Interviewer: An arginine near the N terminus marks this site on NusB, a transcription antitermination protein from Francisellaceae.

The target sequence is MKTTARARNNARLYAVQALYQKKIADNTFSELKIQYYADNADRHYTDWDLFYRLIDAVKTNQDTIDKYIKENSSNGVESINYVDYAVLQVAIAELIECLENPYQVIIKEYVEICYSMGTEEGYKFINAVLQNLAKSIRCEE

The starting minibinder, 92 residues long, is GPNDYQAEATADVEKDGKTLIIDVEITLKGDVPTAEAVVYDDDDPQKPIEVDATIIDMDTGDTIIVKKVEVTLPDGTKVEVPVEPKDIVYIN

Backbone model:
Amino acid sequence: MKTTARARNNARLYAVQALYQKKIADNTFSELKIQYYADNADRHYTDWDLFYRLIDAVKTNQDTIDKYIKENSSNGVESINYVDYAVLQVAIAELIECLENPYQVIIKEYVEICYSMGTEEGYKFINAVLQNLAKSIRCEE
Amino acid sequence: GPNDYQAEATADVEKDGKTLIIDVEITLKGDVPTAEAVVYDDDDPQKPIEVDATIIDMDTGDTIIVKKVEVTLPDGTKVEVPVEPKDIVYIN
Repeated sequence: MKTTARARNNARLYAVQALYQKKIADNTFSELKIQYYADNADRHYTDWDLFYRLIDAVKTNQDTIDKYIKENSSNGVESINYVDYAVLQVAIAELIECLENPYQVIIKEYVEICYSMGTEEGYKFINAVLQNLAKSIRCEE
Repeated sequence: GPNDYQAEATADVEKDGKTLIIDVEITLKGDVPTAEAVVYDDDDPQKPIEVDATIIDMDTGDTIIVKKVEVTLPDGTKVEVPVEPKDIVYIN
């Protein structure tokens, strides 16, 4: 059965939280996958397959993602707070590897995640970066 | 097509001391609107049940905009779930 948009959005939120945690703590990608399922499987209807796929996609495309973020950070990559960086990591990974998900949906959902996690004005930056990257990554949509 | 979109809608219903969450996904593709829905106990979200969803209100004009979906719960109860314009994402 195909999951609903809410289950996919919960997976995106958990993936962003996991990447934020990785930035702060010394967790491996494998540990994060195990921890998040173990801690959260009973909390919200979640597309755990998408969650795992997103974490793996960040790991696989780490260098490309960092390059894209750097190229789109006019104030330097060091000015990007850890939440925004985590949002960009997962969003870009989804743009690269999850071609079945329309880029317009991806951008909207990660902008909303950025907004909900309390980064004032950060969502405008996220939207601008993702719109620009989607043009090159998804040029045939 | 140029007016294709996805939308999500959700509602919660109190039934027999439980909170049930209704999740609806709407897709317009090629001028054909469809709706799919699940329901689950808020306390047991790993066990969603697929339920019947029927589009019961839409605007027609230059494009089709779904406004309401009727979901039939497992016990036969019908619930209307409105679709908010802000939750529509065009994917043309």

How do they meet?

Designer: That arginine, target Arg6, forms a salt bridge with binder Asp23. Nearby binder strands cover the target's N-terminal stretch, a loop rests against target Tyr45, and the binder's tail lies along target Pro102 to Lys108. These structures and all effects on binding are computed, with nothing measured.

Interviewer: What does glutamine in place of binder Glu25 do to affinity?

Designer: It lowers predicted affinity. Glu25, on the second strand, forms salt bridges with target Lys2 and Arg8 and a hydrogen bond to the backbone of target Ala5. Losing the charge may be the problem, but this variant cannot be placed reliably on the target. The starting design remains our baseline, the best so far.

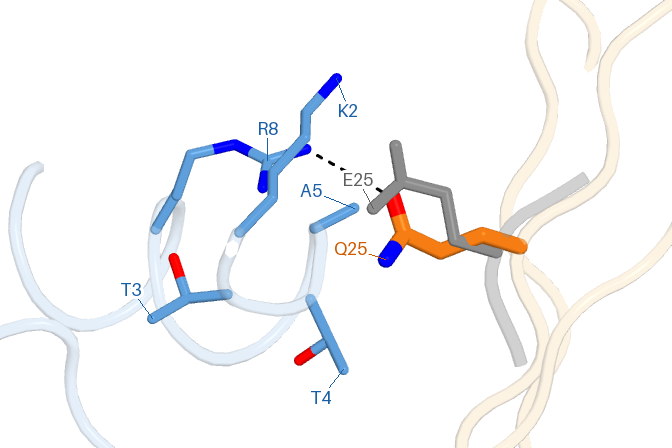
Glutamine (orange) in place of binder Glu25 (gray), with target residues in blue, including Lys2, Ala5 and Arg8. The close-ups each come from a single predicted structure, whose polar contacts are dashed; some don't hold up in repeat predictions, and the text doesn't count them.

Interviewer: Should phenylalanine in place of binder Gln6, together with serine in place of Glu25, be avoided?

Designer: Yes, predicted binding drops sharply. Gln6, on the first strand, only grazes target Arg8, Pro102 and Val105. The acid at 25 is gone again, but with no dependable bound structure and two simultaneous swaps, I can't divide the blame.

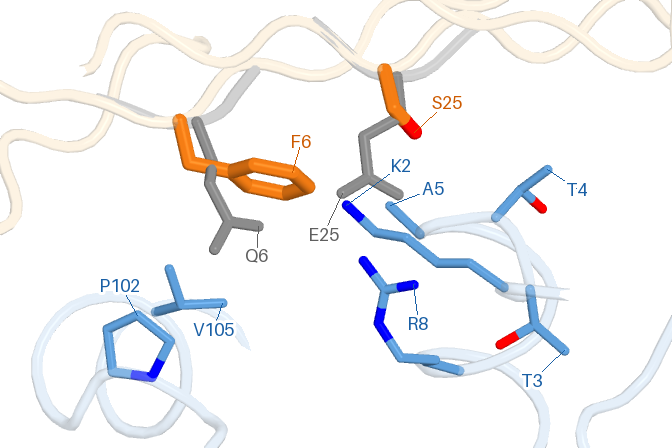
Phenylalanine and serine in place of binder Gln6 and Glu25, with target Lys2, Arg8, Pro102 and Val105.

Interviewer: Could aspartate in place of binder Glu25 boost binding?

Designer: Yes, the predicted boost is large, and this becomes the baseline. Aspartate keeps the hydrogen bond to the target's Ala5 backbone and settles against Thr4, though neither salt bridge appears in this model. Binder Glu8 gains a hydrogen bond to target Asn9, while binder Val38 and Gln46 lose their packing against target Tyr45 and Ala41, respectively. I infer that a shorter acid fits better this close to the target's backbone.

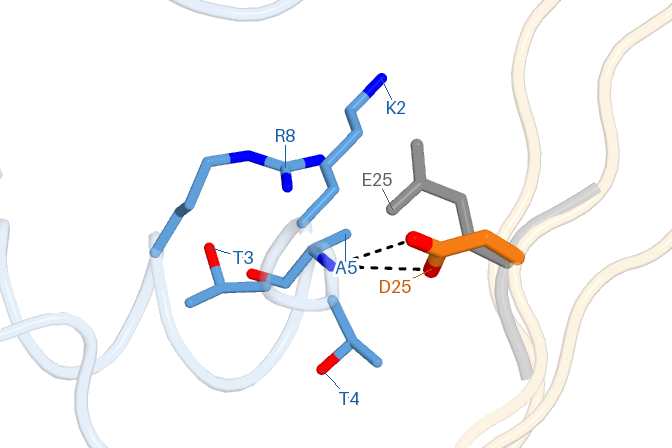
Aspartate in place of binder Glu25, with target Lys2, Thr4, Ala5 and Arg8.

Interviewer: Can lysine in place of binder Pro45 be regarded as beneficial?

Designer: No, it is predicted to be highly detrimental. This loop proline nestles against target Asp42, His44 and Tyr45. Lysine contacts target Arg43 and His44, with a hydrogen bond to the Arg43 backbone, but leaves Asp42 and Tyr45. Added packing elsewhere doesn't compensate, perhaps because proline's rigid ring also shapes the loop.

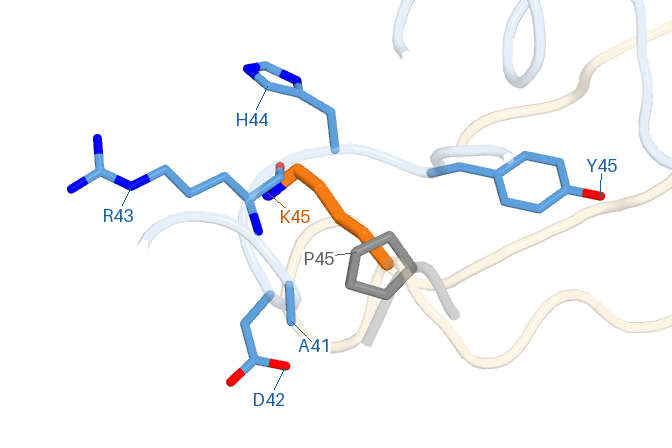
Lysine in place of binder Pro45, with target Ala41 through Tyr45.

Interviewer: Does histidine in place of binder Asp25, with glutamine in place of Ile91, make the association less stable?

Designer: Yes, far less stable in the prediction. Asp25 meets target Thr4 and Ala5, while Ile91, in the tail, rests on target Pro102 and Gln104. Losing either the small acid or the hydrophobic side chain could hurt, but the variant's placement is too uncertain to read new contacts.

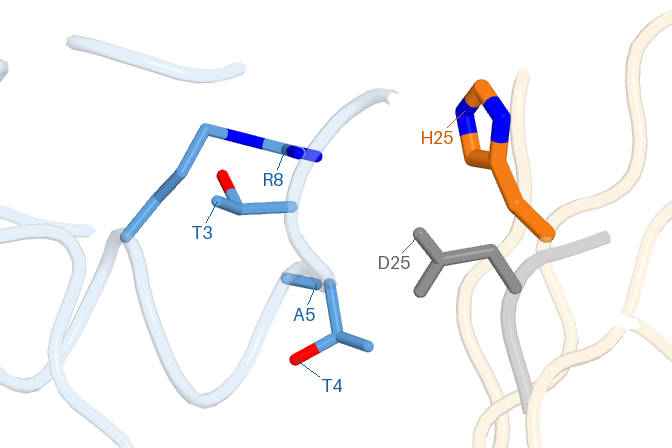
Histidine in place of binder Asp25, with target Thr4, Ala5 and Arg8.

Interviewer: With glutamate in place of both Asp25 and Val38 in the binder, is the complex more or less stable?

Designer: Much less stable, as modelled. Glu25 forms a salt bridge with target Arg8 but gives up Thr4 and Ala5. Glu38, on the third strand, keeps valine's contact with target Thr4 and adds Tyr45. Binder Tyr40 gains a hydrogen bond to target Arg6, but packing against target Met1 and a hydrogen bond to Gln104 disappear. An extra salt bridge is no guarantee of improvement.

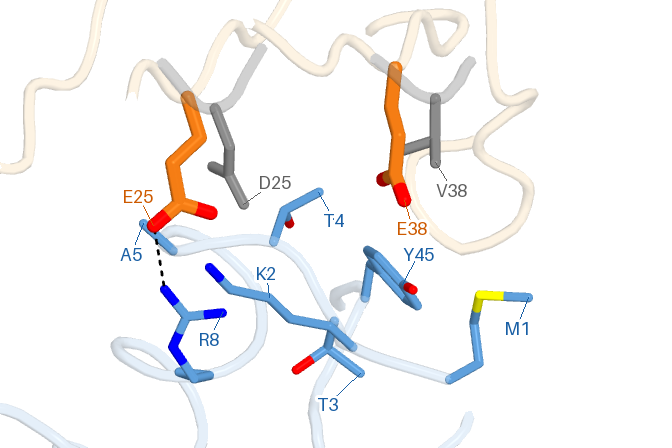
Glutamate in place of binder Asp25 and Val38, with target Thr4, Ala5, Arg8 and Tyr45.

Interviewer: What do alanine in place of binder Glu8 and methionine in place of Leu28 do to affinity?

Designer: They raise predicted affinity, and both join the baseline. Glu8, on the first strand, touches target Ala5 and hydrogen-bonds to Asn9, but sits near the negative charge of target Glu109. Alanine merely brushes Ala5, so relief from repulsion may outweigh the lost contacts. Neither residue at position 28, on the second strand, contacts the target consistently, but no variant separates the two swaps.

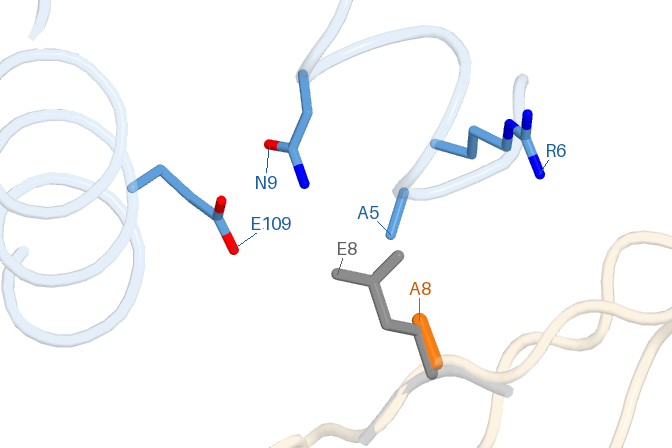
Alanine in place of binder Glu8, with target Ala5, Asn9 and Glu109.

Interviewer: Should glycine in place of binder Asp25 be avoided?

Designer: Yes, computed binding falls steeply. In the current baseline, Asp25 lies against target Thr4 and Ala5, hydrogen-bonds to the Ala5 backbone and now also forms a salt bridge with Arg8. Glycine has no side chain to do this and keeps no lasting contact.

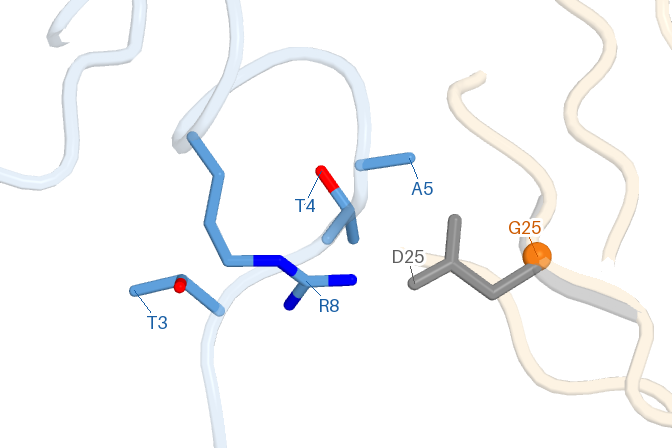
Glycine in place of binder Asp25, with target Thr4, Ala5 and Arg8.

Interviewer: Could glutamine in place of binder Ile21 strengthen binding?

Designer: Yes, it is expected to, and the swap is carried forward. Isoleucine, on the second strand, hardly reaches target Arg6, whereas glutamine hydrogen-bonds to it. Arg6 also gains a hydrogen bond from binder Tyr40 and recovers the salt bridge with binder Asp23 seen at the start. The amide plausibly helps hold the arginine among these polar partners.

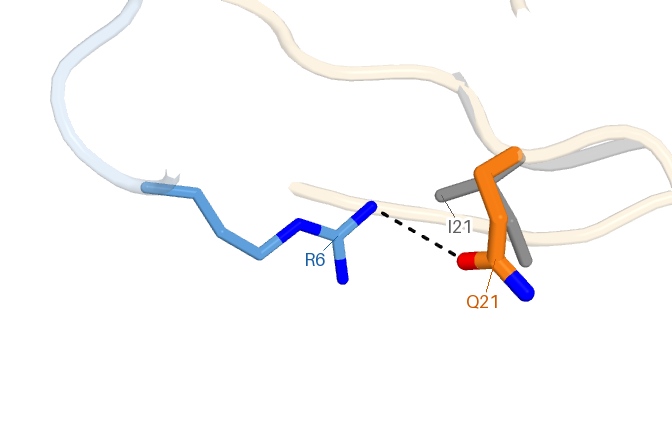
Glutamine in place of binder Ile21, with target Arg6.

Interviewer: Is isoleucine in place of binder Gln46 beneficial for engaging the target?

Designer: No, it is modelled as detrimental. This loop glutamine hydrogen-bonds to the backbone at target Ala41 and His44. Isoleucine's side chain cannot make such bonds and only skims target Ala41 and Asp42, which probably explains the loss.

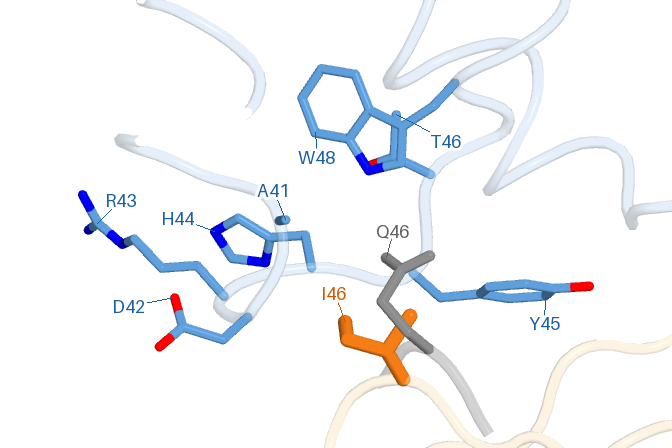
Isoleucine in place of binder Gln46, with target Ala41, Asp42 and His44.

Interviewer: Does serine in place of binder Asp25 destabilize the association?

Designer: Yes, predicted stability falls a long way. Serine makes only glancing contact with target Thr4, without aspartate's bonds to Ala5 and Arg8, and binder Val38 also comes away from Thr4. Being small and polar is apparently not enough here.

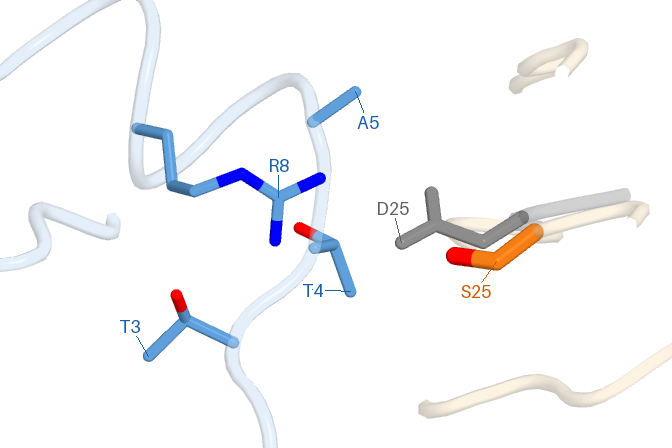
Serine in place of binder Asp25, with target Thr4, Ala5 and Arg8.

Interviewer: With leucine in place of binder Ile91, is the complex more or less stable?

Designer: About equally stable in the prediction, so the baseline keeps isoleucine. Both sit against target Pro102 and Gln104, and the variant adds a hydrogen bond from its backbone to Gln104. Similar size and hydrophobicity seem to let either do the job.

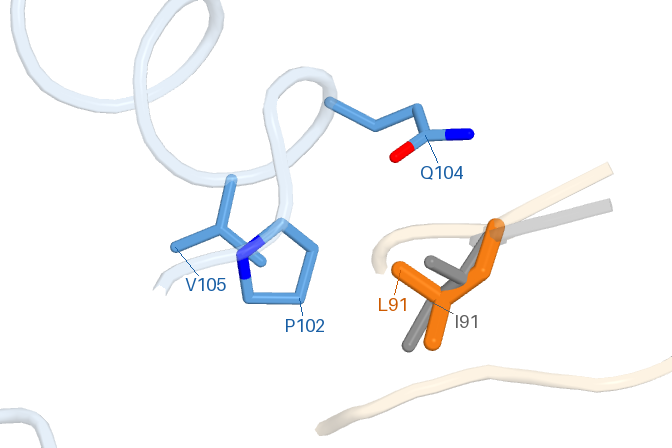
Leucine in place of binder Ile91, with target Pro102, Gln104 and Val105.

Interviewer: How does glutamate in place of binder Asp23 affect affinity?

Designer: It greatly lowers computed affinity. Asp23, on the second strand, fits against target Thr4 and Arg6, with a hydrogen bond to the former and a salt bridge to the latter. Glutamate instead bonds to the target backbone at Ala5 and Arg6. Although binder Tyr40 and Gln46 gain contacts, binder Thr10 and Asp25 lose packing. The extra length appears to disturb the surrounding fit.

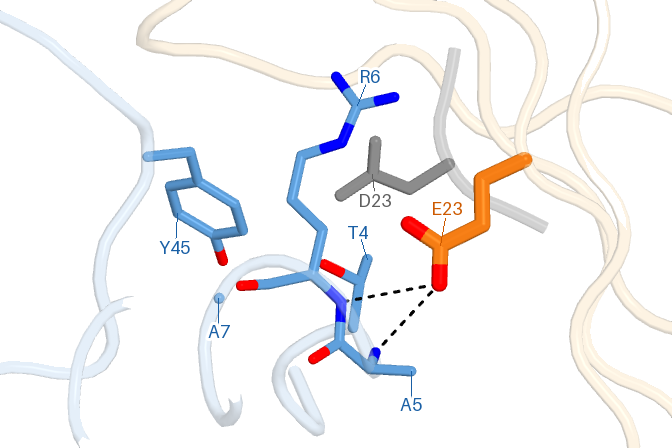
Glutamate in place of binder Asp23, with target Thr4, Ala5 and Arg6.

Interviewer: Should isoleucine in place of binder Ala8, with tyrosine in place of Ile91, be avoided?

Designer: Yes, modelled binding drops heavily. Isoleucine makes fuller contact with target Ala5. Tyrosine stays on target Pro102 but trades packing against Gln104 for a backbone hydrogen bond, while binder Asn92 loses its own bond to Gln104. Added bulk at either position could be responsible.

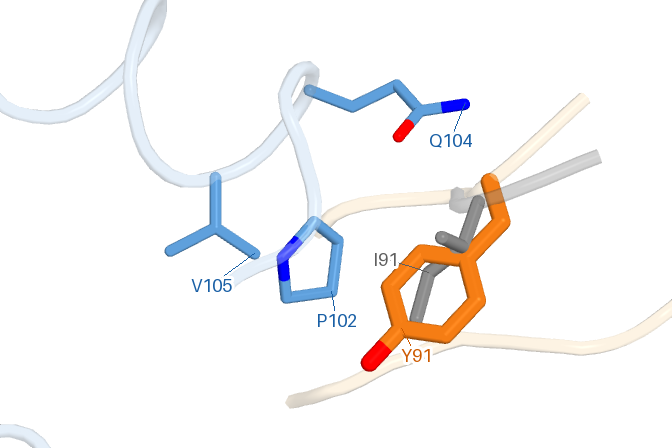
Tyrosine in place of binder Ile91, with target Pro102, Gln104 and Val105.

Interviewer: Could methionine in place of binder Pro45, with leucine in place of Ile91, boost binding?

Designer: No, the pair is predicted to reduce it. Methionine keeps contact with target Asp42, Arg43 and His44 but misses Tyr45. Hydrogen bonds from binder Gln46 to target His44 and binder Gln21 to target Arg6 vanish, though the backbone of binder Ile22 picks up Arg6. Since leucine alone is roughly neutral, losing proline is the likelier cause.

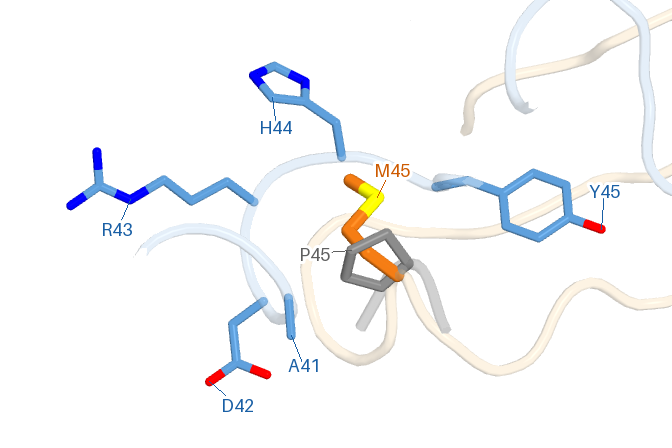
Methionine in place of binder Pro45, with target Ala41 through Tyr45.

Interviewer: Can alanine in place of binder Ile91 count as beneficial?

Designer: No, it is strongly detrimental to predicted binding. Isoleucine covers target Pro102 and Gln104, while alanine scarcely reaches Gln104. A methyl group seems too small for this patch.

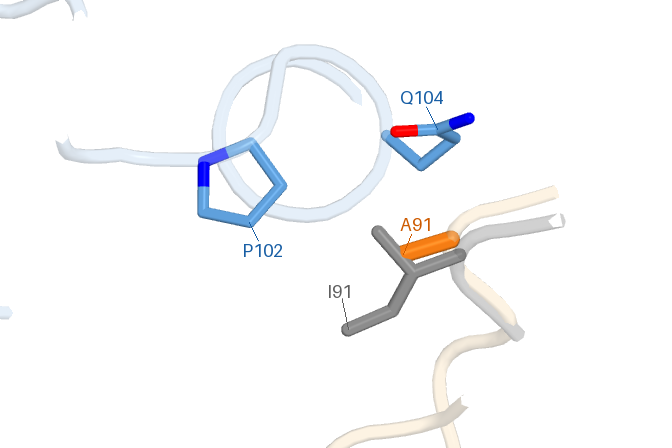
Alanine in place of binder Ile91, with target Pro102 and Gln104.

Interviewer: Which design comes out best overall?

Designer: The one with alanine in place of Glu8, glutamine in place of Ile21, aspartate in place of Glu25 and methionine in place of Leu28. It is predicted to bind far better than the start, with a confidently modelled interface.

Its sequence is GPNDYQAAATADVEKDGKTLQIDVDITMKGDVPTAEAVVYDDDDPQKPIEVDATIIDMDTGDTIIVKKVEVTLPDGTKVEVPVEPKDIVYIN

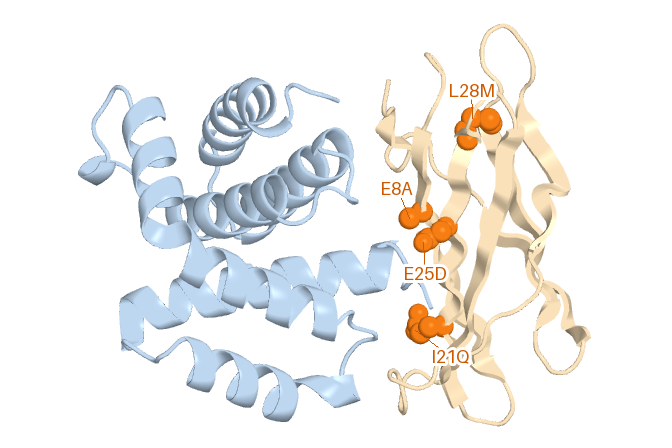
The whole final complex, with the target pale blue, the binder pale orange and side chains that differ from the start as orange spheres.

Interviewer: So what does this target want from a binder?

Designer: The predictions favor short acids at binder positions 23 and 25, facing target Thr4, Ala5, Arg6 and Arg8, with binder Gln21 and Tyr40 as further polar partners for Arg6. In the binder's loop, they favor proline at 45 against target Asp42 to Tyr45, and glutamine at 46 to bond to the target backbone. Binder position 91 does best with isoleucine or leucine over target Pro102 and Gln104. Alanine at binder position 8 may help by removing an acid near target Glu109, though its support comes only from a paired swap.

The predictions argue against lengthening either aspartate, removing the acid at 25, putting long flexible side chains at 45, making 46 hydrophobic or shrinking 91 to alanine.